# Fitting a nanobody to an aromatic patch on a DUF1033 family protein

Exposed aromatic rings surrounded by charged side chains pose a mixed chemical problem. A binder has to cover the rings with nonpolar surface while leaving the nearby acids and lysines either a polar partner or access to water. Here a nanobody faces such a site on a DUF1033 family protein from Bacillaceae. All structures and outcomes below are computed predictions, untested by experiment.

Target sequence: MENNWKVIITKSDVEPWWFFENWEEDIEKQWTCPTKEEAVEKFIEELKICKEKYPSIKHKNFTTVAFWNPEEIEFCVACDDDLQIYHGLILMENEKPLLIEGENSLLLEIQKLLKG

Starting nanobody: EVQLVESGGGLVEAGGSLRLSCVASGLTFRDYVMAWFRQVPGQEREFVSHISPHGRHTYYADSVKGRFTISRDNAKNAMYLQMNELKPDDTAVYYCAAIGDLEGDINAASSYDFWGQGTQVTVSS

This is the structural model for those sequences.
């Protein structure tokens, strides 16, 4: 098995789609899945959980999603400022967000969940 | 009206150092990803570095990694680029840029909403 499918949960002061240097330090949980289908199923499961948990959601290209609560703010002494905390959910294929292409029942399910 | 004003450019000998500044007005600075790009006449703008809104995350083009350091001071609405070990190939106009919401490749100039007028850096051999 040469392909790598992961579902990743992050916690950060930035949305998950920026992929700044050393972004992996913000990973709170990850699952490595043996098949694409298992990764998609896990991603959808976590998307449903986060959607119930957080009032705010935004995504880039369906497979990189930011969740937040406007009240979840942390003071950063080094920054002398308050940080909005984002909870990220990423569906990864080989170290990049999985690109959903063409007509696909996967895309339809994810689109329904992200429409709010 | 958003304004980004670069300063600190000049002529320097190879191996020398310069520090560029970008002062911003007309935006809530701490909400923006800030970046440096550079351009040689006849070429497209080249990504140099970017820094997250609170300065906790940075990224550098391979050509400058280890020699350049990006930083920001949100109390002063300013971003900086410390350029060390300068080479003739670093000669360019350096631009400050800002983006609040990513619509594409963060390293692509087309993704950035606001731009300064640029400051010339010339490195003599």
């Amino acid at each position: 098995m040469e392909n790598n499918w992961k579902v990743i949960i992050t916690k950060s002061d930035v949305e998950p789609w920026w992929f700044f240097e050393n972004w992996e330090e913000d990973i709170e949980k990850q699952w490595t899945c043996p098949t694409k289908e298992e990764a998609v199923e896990k991603f959808i499961e976590e998307l449903k959980i986060c959607k119930e948990k957080y009032p705010s959601i935004k995504h880039k290209n369906f497979t990189t999603v930011a969740f937040w609560n406007p009240e979840e703010i942390e003071f950063c002494v080094a920054c002398d400022d308050d940080l909005q905390i984002y909870h990220g959910l990423i569906l990864m294929e080989n170290e990049k967000p999985l690109l959903i292409e063409g007509e696909n029942s996967l895309l339809l399910e994810i689109q329904k969940l992200l429409k709010g | 009206e958003v304004q980004l004003v670069e300063s600190g450019g000049g002529l320097v000998e190879a191996g020398g150092s310069l520090r560029l500044s970008c002062v911003a007005s007309g935006l809530t600075f701490r909400d923006y990803v800030m970046a440096w790009f550079r351009q040689v006449p006849g070429q497209e703008r080249e990504f140099v570095s970017h820094i997250s809104p609170h300065g906790r995350h940075t990224y550098y083009a391979d050509s400058v990694k280890g020699r350049f350091t990006i930083s920001r001071d949100n109390a002063k609405n300013a971003m900086y680029l410390q350029m060390n070990e300068l080479k003739p190939d670093d000669t360019a106009v350096y631009y400050c840029a800002a983006i609040g919401d990513l619509e594409g490749d963060i390293n692509a100039a087309s993704s950035y909403d606001f731009w300064g007028q640029g400051t010339q850096v010339t490195v003599s051999s």

Numbering runs sequentially along each chain and follows no antibody scheme. Target residues are always identified as such, and all others belong to the nanobody.

In the starting model, residues from all three binding loops (CDR1, CDR2 and CDR3) cover the patch formed by target W17, W18 and F20. Around it, R30, R56 and K65 pair with target D81, D13 and E21, respectively, while acids in CDR3 meet target K58 and K60. Each candidate is compared with its parent, the best design up to that point.

## The aromatic patch and its charged rim

The first candidate is V33P/S52P/R56I. In the parent, V33 rests against target W18 and F20, and S52 against target F20. R56 forms a salt bridge with target D13 and lies along target C79 and L83.

The candidate ranks far lower, and no reliable bound arrangement emerges. Prolines may distort the loops, and isoleucine cannot replace a charge pair, but these effects cannot be separated here.

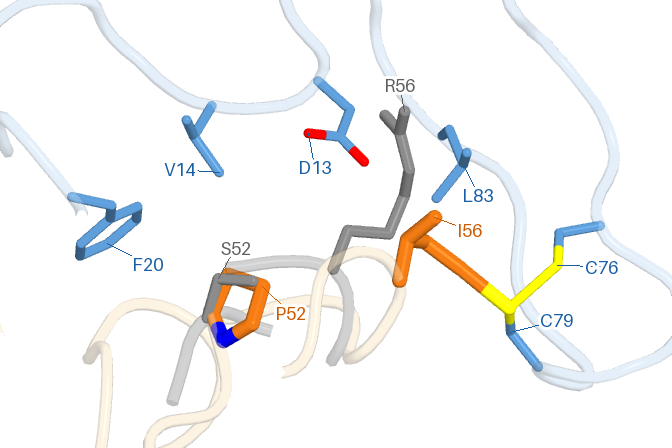
R56I and S52P near target D13, F20, C79 and L83, with old side chains in gray, new ones in orange and target residues in blue. Here and below, any dashes link polar atoms that lie close in one sampled model; only those that persist from model to model count as bonds in the text.

E103D/D105E/S111T makes conservative changes in CDR3. E103 pairs with target K60, whereas D105 and S111 have no lasting contact with the target.

This combination ranks higher and becomes the parent. None of the new residues touches the target steadily. Elsewhere, P53 meets target V14, H57 lets go of target D13 and V14, and K65 loses its bridge to target E21. These contacts do not explain the gain.

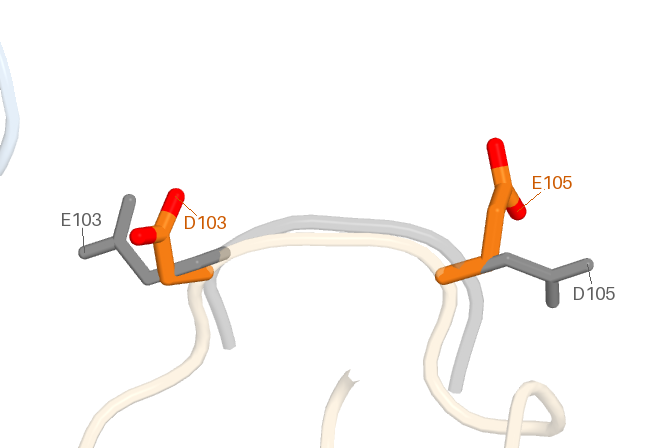
E103D and D105E, with the old binder laid onto the new pose and no target residue close enough to draw.

In S52N/H54Y/L102I, the outgoing residues all touch nonpolar side chains: S52 meets target F20, H54 target L83, and L102 target W18.

The result ranks far worse. In a shifted pose, N52 reaches target V14, Y54 hydrogen-bonds to target D81, and the backbone of I102 bonds to target K60, while I106 leaves target F20. Larger CDR2 side chains may displace the binder, so new contacts need not mean a better fit.

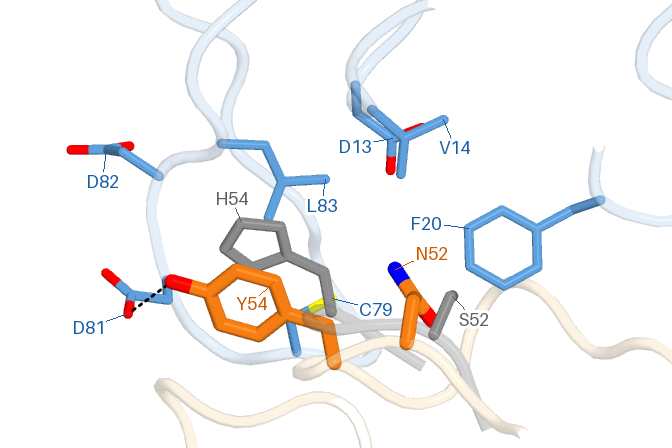
H54Y and S52N beside target V14, F20, C79, D81 and L83.

H57R/D101R/L102F alters both sides of the site. H57 lies against target F20, D101 pairs with target K60, and L102 covers target W18.

It underperforms in silico. The pose moves, and R57 forms salt bridges with target D13 and D26, while F102 spans target W17 and W18. R101, however, now sits against target K60. Replacing an attractive pair with like charges plausibly outweighs those additions.

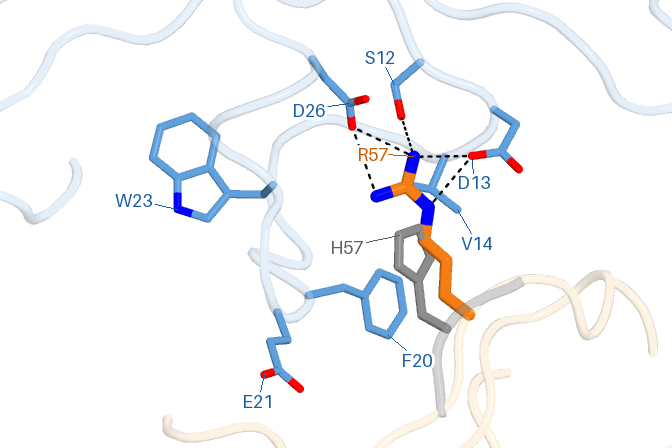
H57R among target S12, D13, V14, F20 and D26.

With R56Y/Y59F/L102Y, the contacts at stake are the salt bridge from R56 to target D13, and the packing of Y59 on target E21 and L102 on target W18.

The substitutions are predicted to impair binding severely, and the nanobody cannot be placed with confidence. Loss of the arginine's charge is one possible cause, and an awkwardly placed hydroxyl at 102 is another.

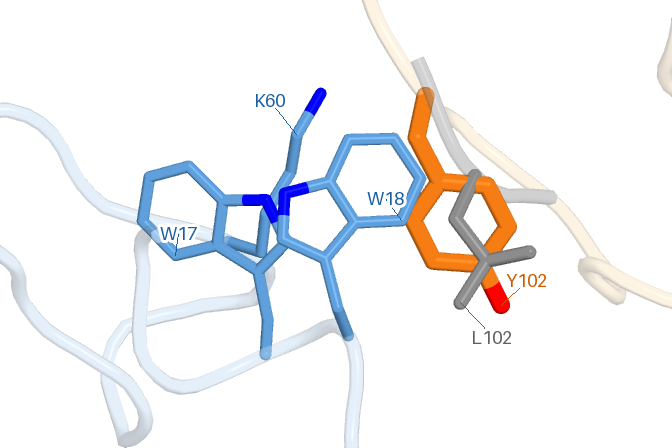
L102Y with target W17, W18 and K60.

V33Q/R56F/L102M revisits R56, the partner of target D13, and L102, beside target W18. It also replaces V33, which touches target W18 and F20.

This candidate also ranks far lower, without a dependable pose. Glutamine brings a polar amide to an aromatic surface and phenylalanine offers an acid no counter-charge, so either could contribute.

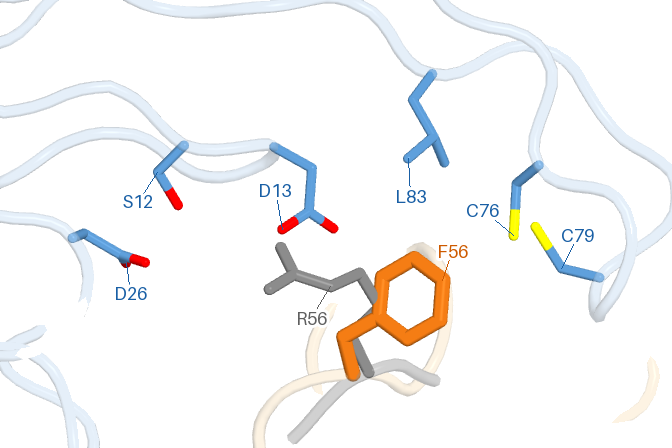
R56F near target D13, D26, C76, C79 and L83.

R30Y/S52M/H57V exchanges the arginine that pairs with target D81, along with S52 and H57, which both border target F20.

It ranks far worse, and its position on the target is uncertain. A lost salt bridge and reshaped packing around the target's ring are both reasonable suspects.

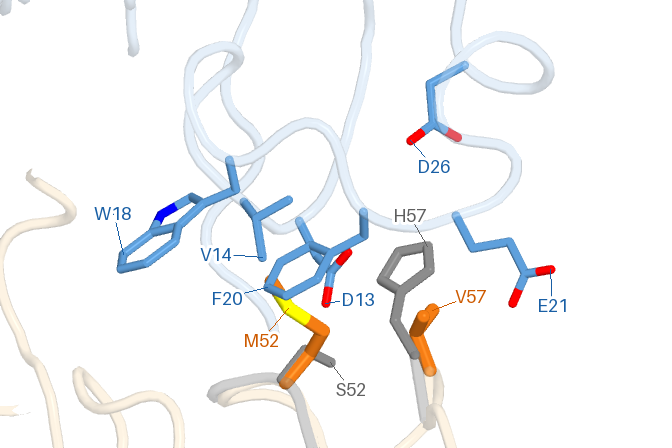
S52M and H57V near target D13, V14 and F20, with the candidate laid onto the parent's pose.

## Side chains facing target W18, L83 and F20

L102I moves the branch point of the side chain that rests on target W18.

The ranking is essentially unchanged, so the parent stays. I102 keeps that contact and adds packing and a backbone hydrogen bond with target K60, for no net benefit. The earlier drop with S52N/H54Y/L102I therefore probably involves its CDR2 substitutions.

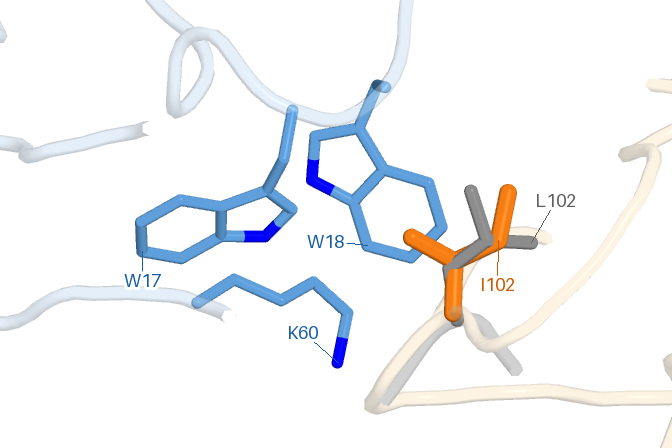
L102I next to target W17, W18 and K60.

H54T puts a short, hydroxyl-bearing side chain in place of the ring that leans on target L83.

The candidate ranks lower. T54 still touches target L83 and even gains a hydrogen bond to target D13. Histidine's broad face may cover this surface better, and a new hydrogen bond can be worth little when both partners must give up water to form it.

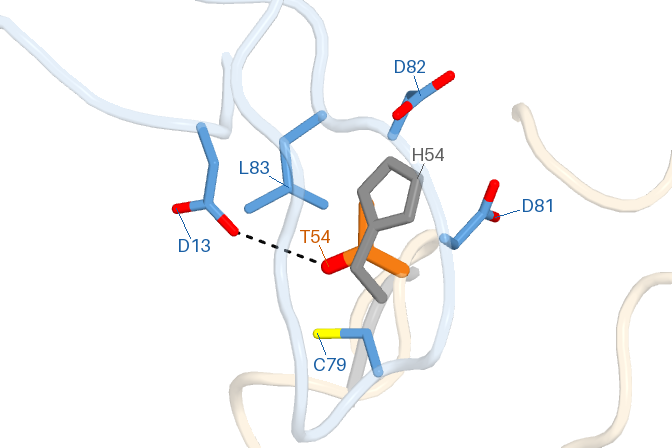
H54T with target D13, C79, D81 and L83.

S52G removes the small side chain that sits against target F20.

It ranks about level with the parent and is not kept. G52 only grazes the ring, but neighboring P53 now packs there, which may compensate. The serine hydroxyl appears dispensable.

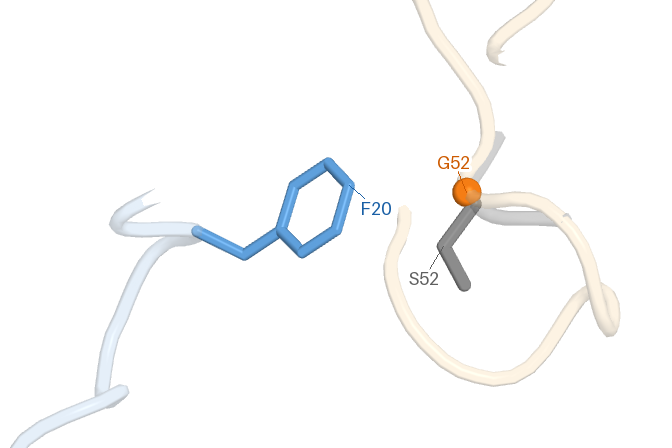
S52G beside target F20.

S52I places a larger, branched hydrocarbon at the same contact with target F20.

On its own, it ranks far worse and leaves no credible pose. Since glycine is tolerated, the likely problem is lack of room. That reading also fits the poor results of the combinations containing proline, asparagine or methionine here.

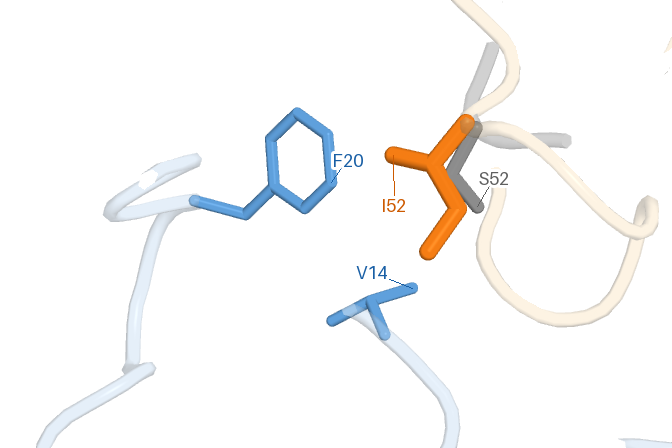
S52I near target V14 and F20.

L102F swaps the leucine on target W18 for an aromatic ring.

This substitution is predicted to improve binding and is carried forward. F102 contacts target W17, W18 and K60, and its backbone hydrogen-bonds to that lysine. Across the interface, H54 gains contact with target C79 and D81. Isoleucine makes the same backbone bond without benefit, so reaching both tryptophans is the likelier explanation. The loss with H57R/D101R/L102F now points toward one or both arginines.

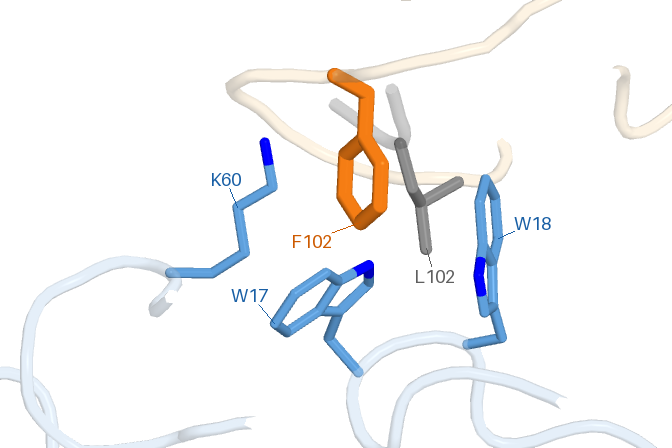
L102F against target W17, W18 and K60.

## CDR2 and the acidic edge

I51M/R56Y/Y59V lies wholly within CDR2. In the new parent, I51 only brushes target F20, R56 bridges to target D13 while lying along target C79 and L83, and Y59 covers target F20 and E21.

The candidate ranks far lower. Y56 packs around target C76, A78 and C79 and hydrogen-bonds to the backbone there, but the salt bridge is gone. V59 no longer reaches target E21, Y60 loses its backbone bond to that residue, and M51 remains marginal. The tyrosine's contacts apparently cannot make up for the losses at the target's acids.

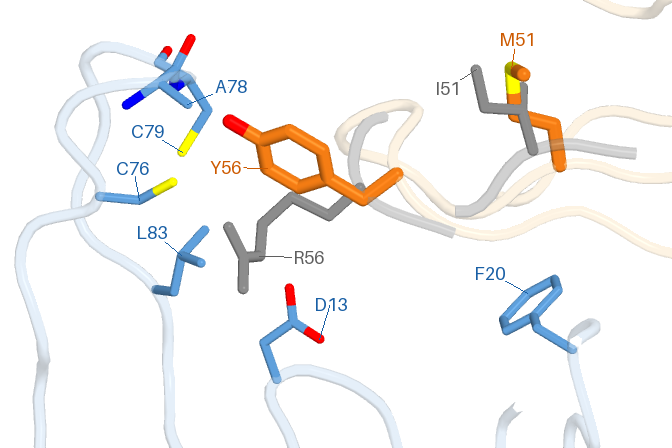
R56Y and I51M with target D13, F20, C76, A78 and C79.

I51M/H57L/I106Y combines the same change at the fringe of target F20 with two others. In this parent, H57 hydrogen-bonds to target D13 and touches target V14 and F20, while I106 rests on target W18.

The set underperforms in silico. Y106 covers target W18 and F20 and bonds to the tryptophan's backbone, but L57 retains only target F20 and M51 has no stable contact. H54 also disengages from target C79 and D81. Extra coverage of the aromatic center seems to come at the expense of the polar rim.

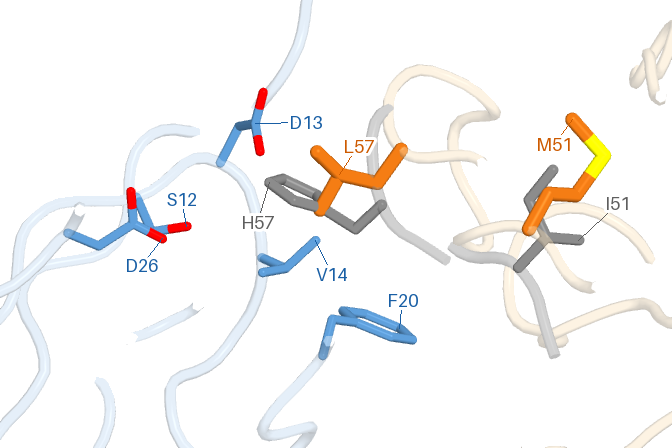
H57L and I51M near target D13, V14 and F20.

H54G/T58A/I99L changes three separate contacts. H54 lies against target C79, D81 and L83 and hydrogen-bonds to the aspartate. T58 pairs backbone to backbone with target E21, and I99 touches target W18.

Predicted binding is much impaired. L99 keeps its contact, but G54 scarcely reaches the target, and A58, Y60 and K65 all lose their links to target E21. The missing ring probably matters, as H54T suggests, and alanine may hold the backbone at 58 less well than threonine.

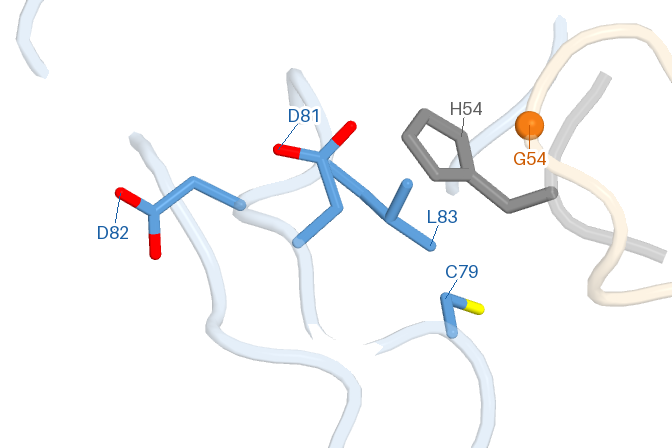
H54G opposite target C79, D81, D82 and L83.

## The backbone at target E21 and the tryptophan pair

T58V/Y59S/G100H involves the backbone bond from T58 to target E21, the packing of Y59 on target F20 and E21, and a glancing contact between G100 and target W18.

It outperforms the parent in silico and takes its place. V58 preserves the backbone pairing, and S59 adds a hydrogen bond to the backbone of target E21. H100 still only skims target W18, while V33 regains target F20. Valine, like threonine and unlike alanine, is β-branched and favors an extended chain, which may help position the serine. No single substitution can be given the credit.

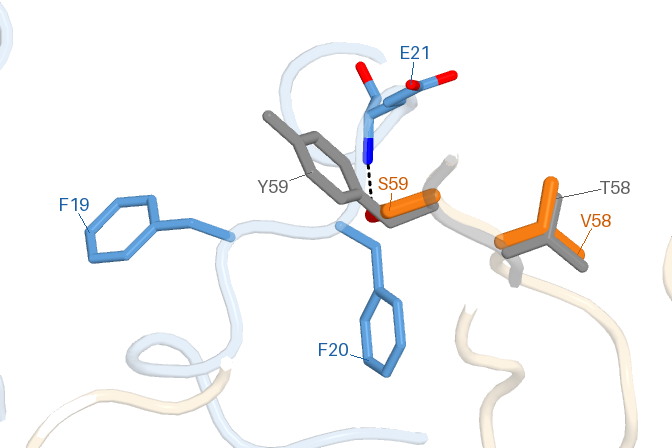
Y59S and T58V alongside target F19, F20 and E21.

I51V/S52M/F102D acts on the aromatic patch. I51 lies at the edge of target F20, S52 packs against it, and F102 covers target W17 and W18 while its backbone bonds to target K60.

The candidate ranks far worse, with no trustworthy pose, and is dropped. Methionine probably crowds position 52, and aspartate would put a strongly hydrated charge against the tryptophans.

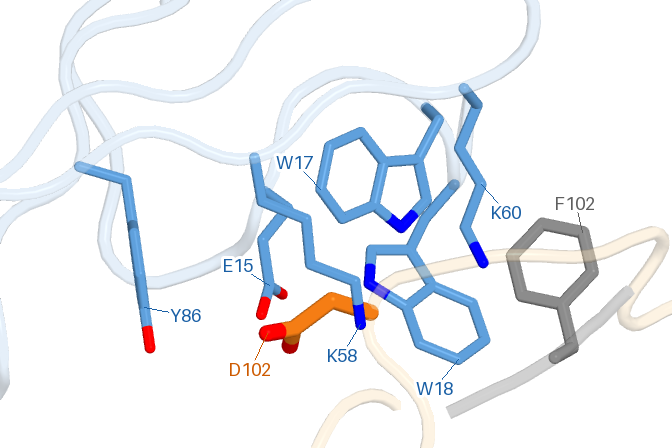
F102D near target W17, W18, K58 and K60, with the candidate laid onto the parent's pose.

## The interface as a whole

The best design carries T58V/Y59S/G100H/L102F/E103D/D105E/S111T. It ranks far higher than the starting nanobody, and its interface is predicted with confidence.

Final nanobody: EVQLVESGGGLVEAGGSLRLSCVASGLTFRDYVMAWFRQVPGQEREFVSHISPHGRHVSYADSVKGRFTISRDNAKNAMYLQMNELKPDDTAVYYCAAIHDFDGEINAASTYDFWGQGTQVTVSS

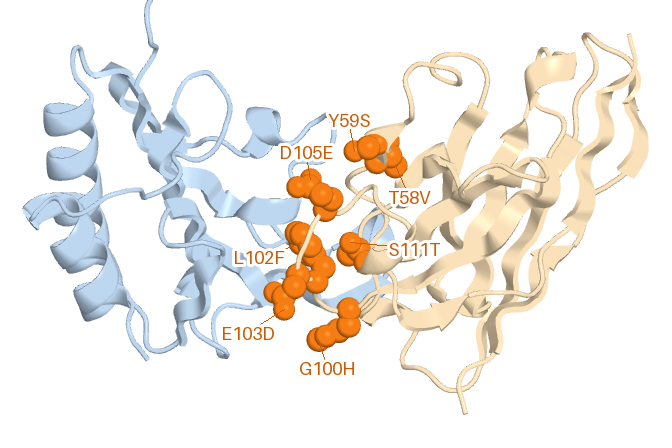
The final complex, with the target in pale blue, the binder in pale orange and side chains that differ from the start as orange spheres.

The predictions favor closely fitted coverage of the target's W17, W18 and F20, supplied by V33, H50, S52, I99, F102 and I106. Phenylalanine at 102 is the one improvement isolated by a single substitution. Position 52 is best kept small, as serine or glycine.

At the rim, they favor keeping H54 against target C79, D81 and L83, and R56 and H57 near target D13. Every candidate replacing R56 or H57 ranks lower, although each carries other changes too. Along target E21, the preferred arrangement has a β-branched residue at 58 and serine at 59, with the backbone hydrogen bonds intact.

Charges are complementary in the final model: R30 meets target D81, K65 meets target E21, D101 meets target K58 and K60, and D103 now reaches target K60 as well. The predictions argue against bulk at 52 and against shrinking 54. Less directly, they disfavor a positive charge at 101, an acid at 102, and trading the rim's polar partners for hydrophobic side chains.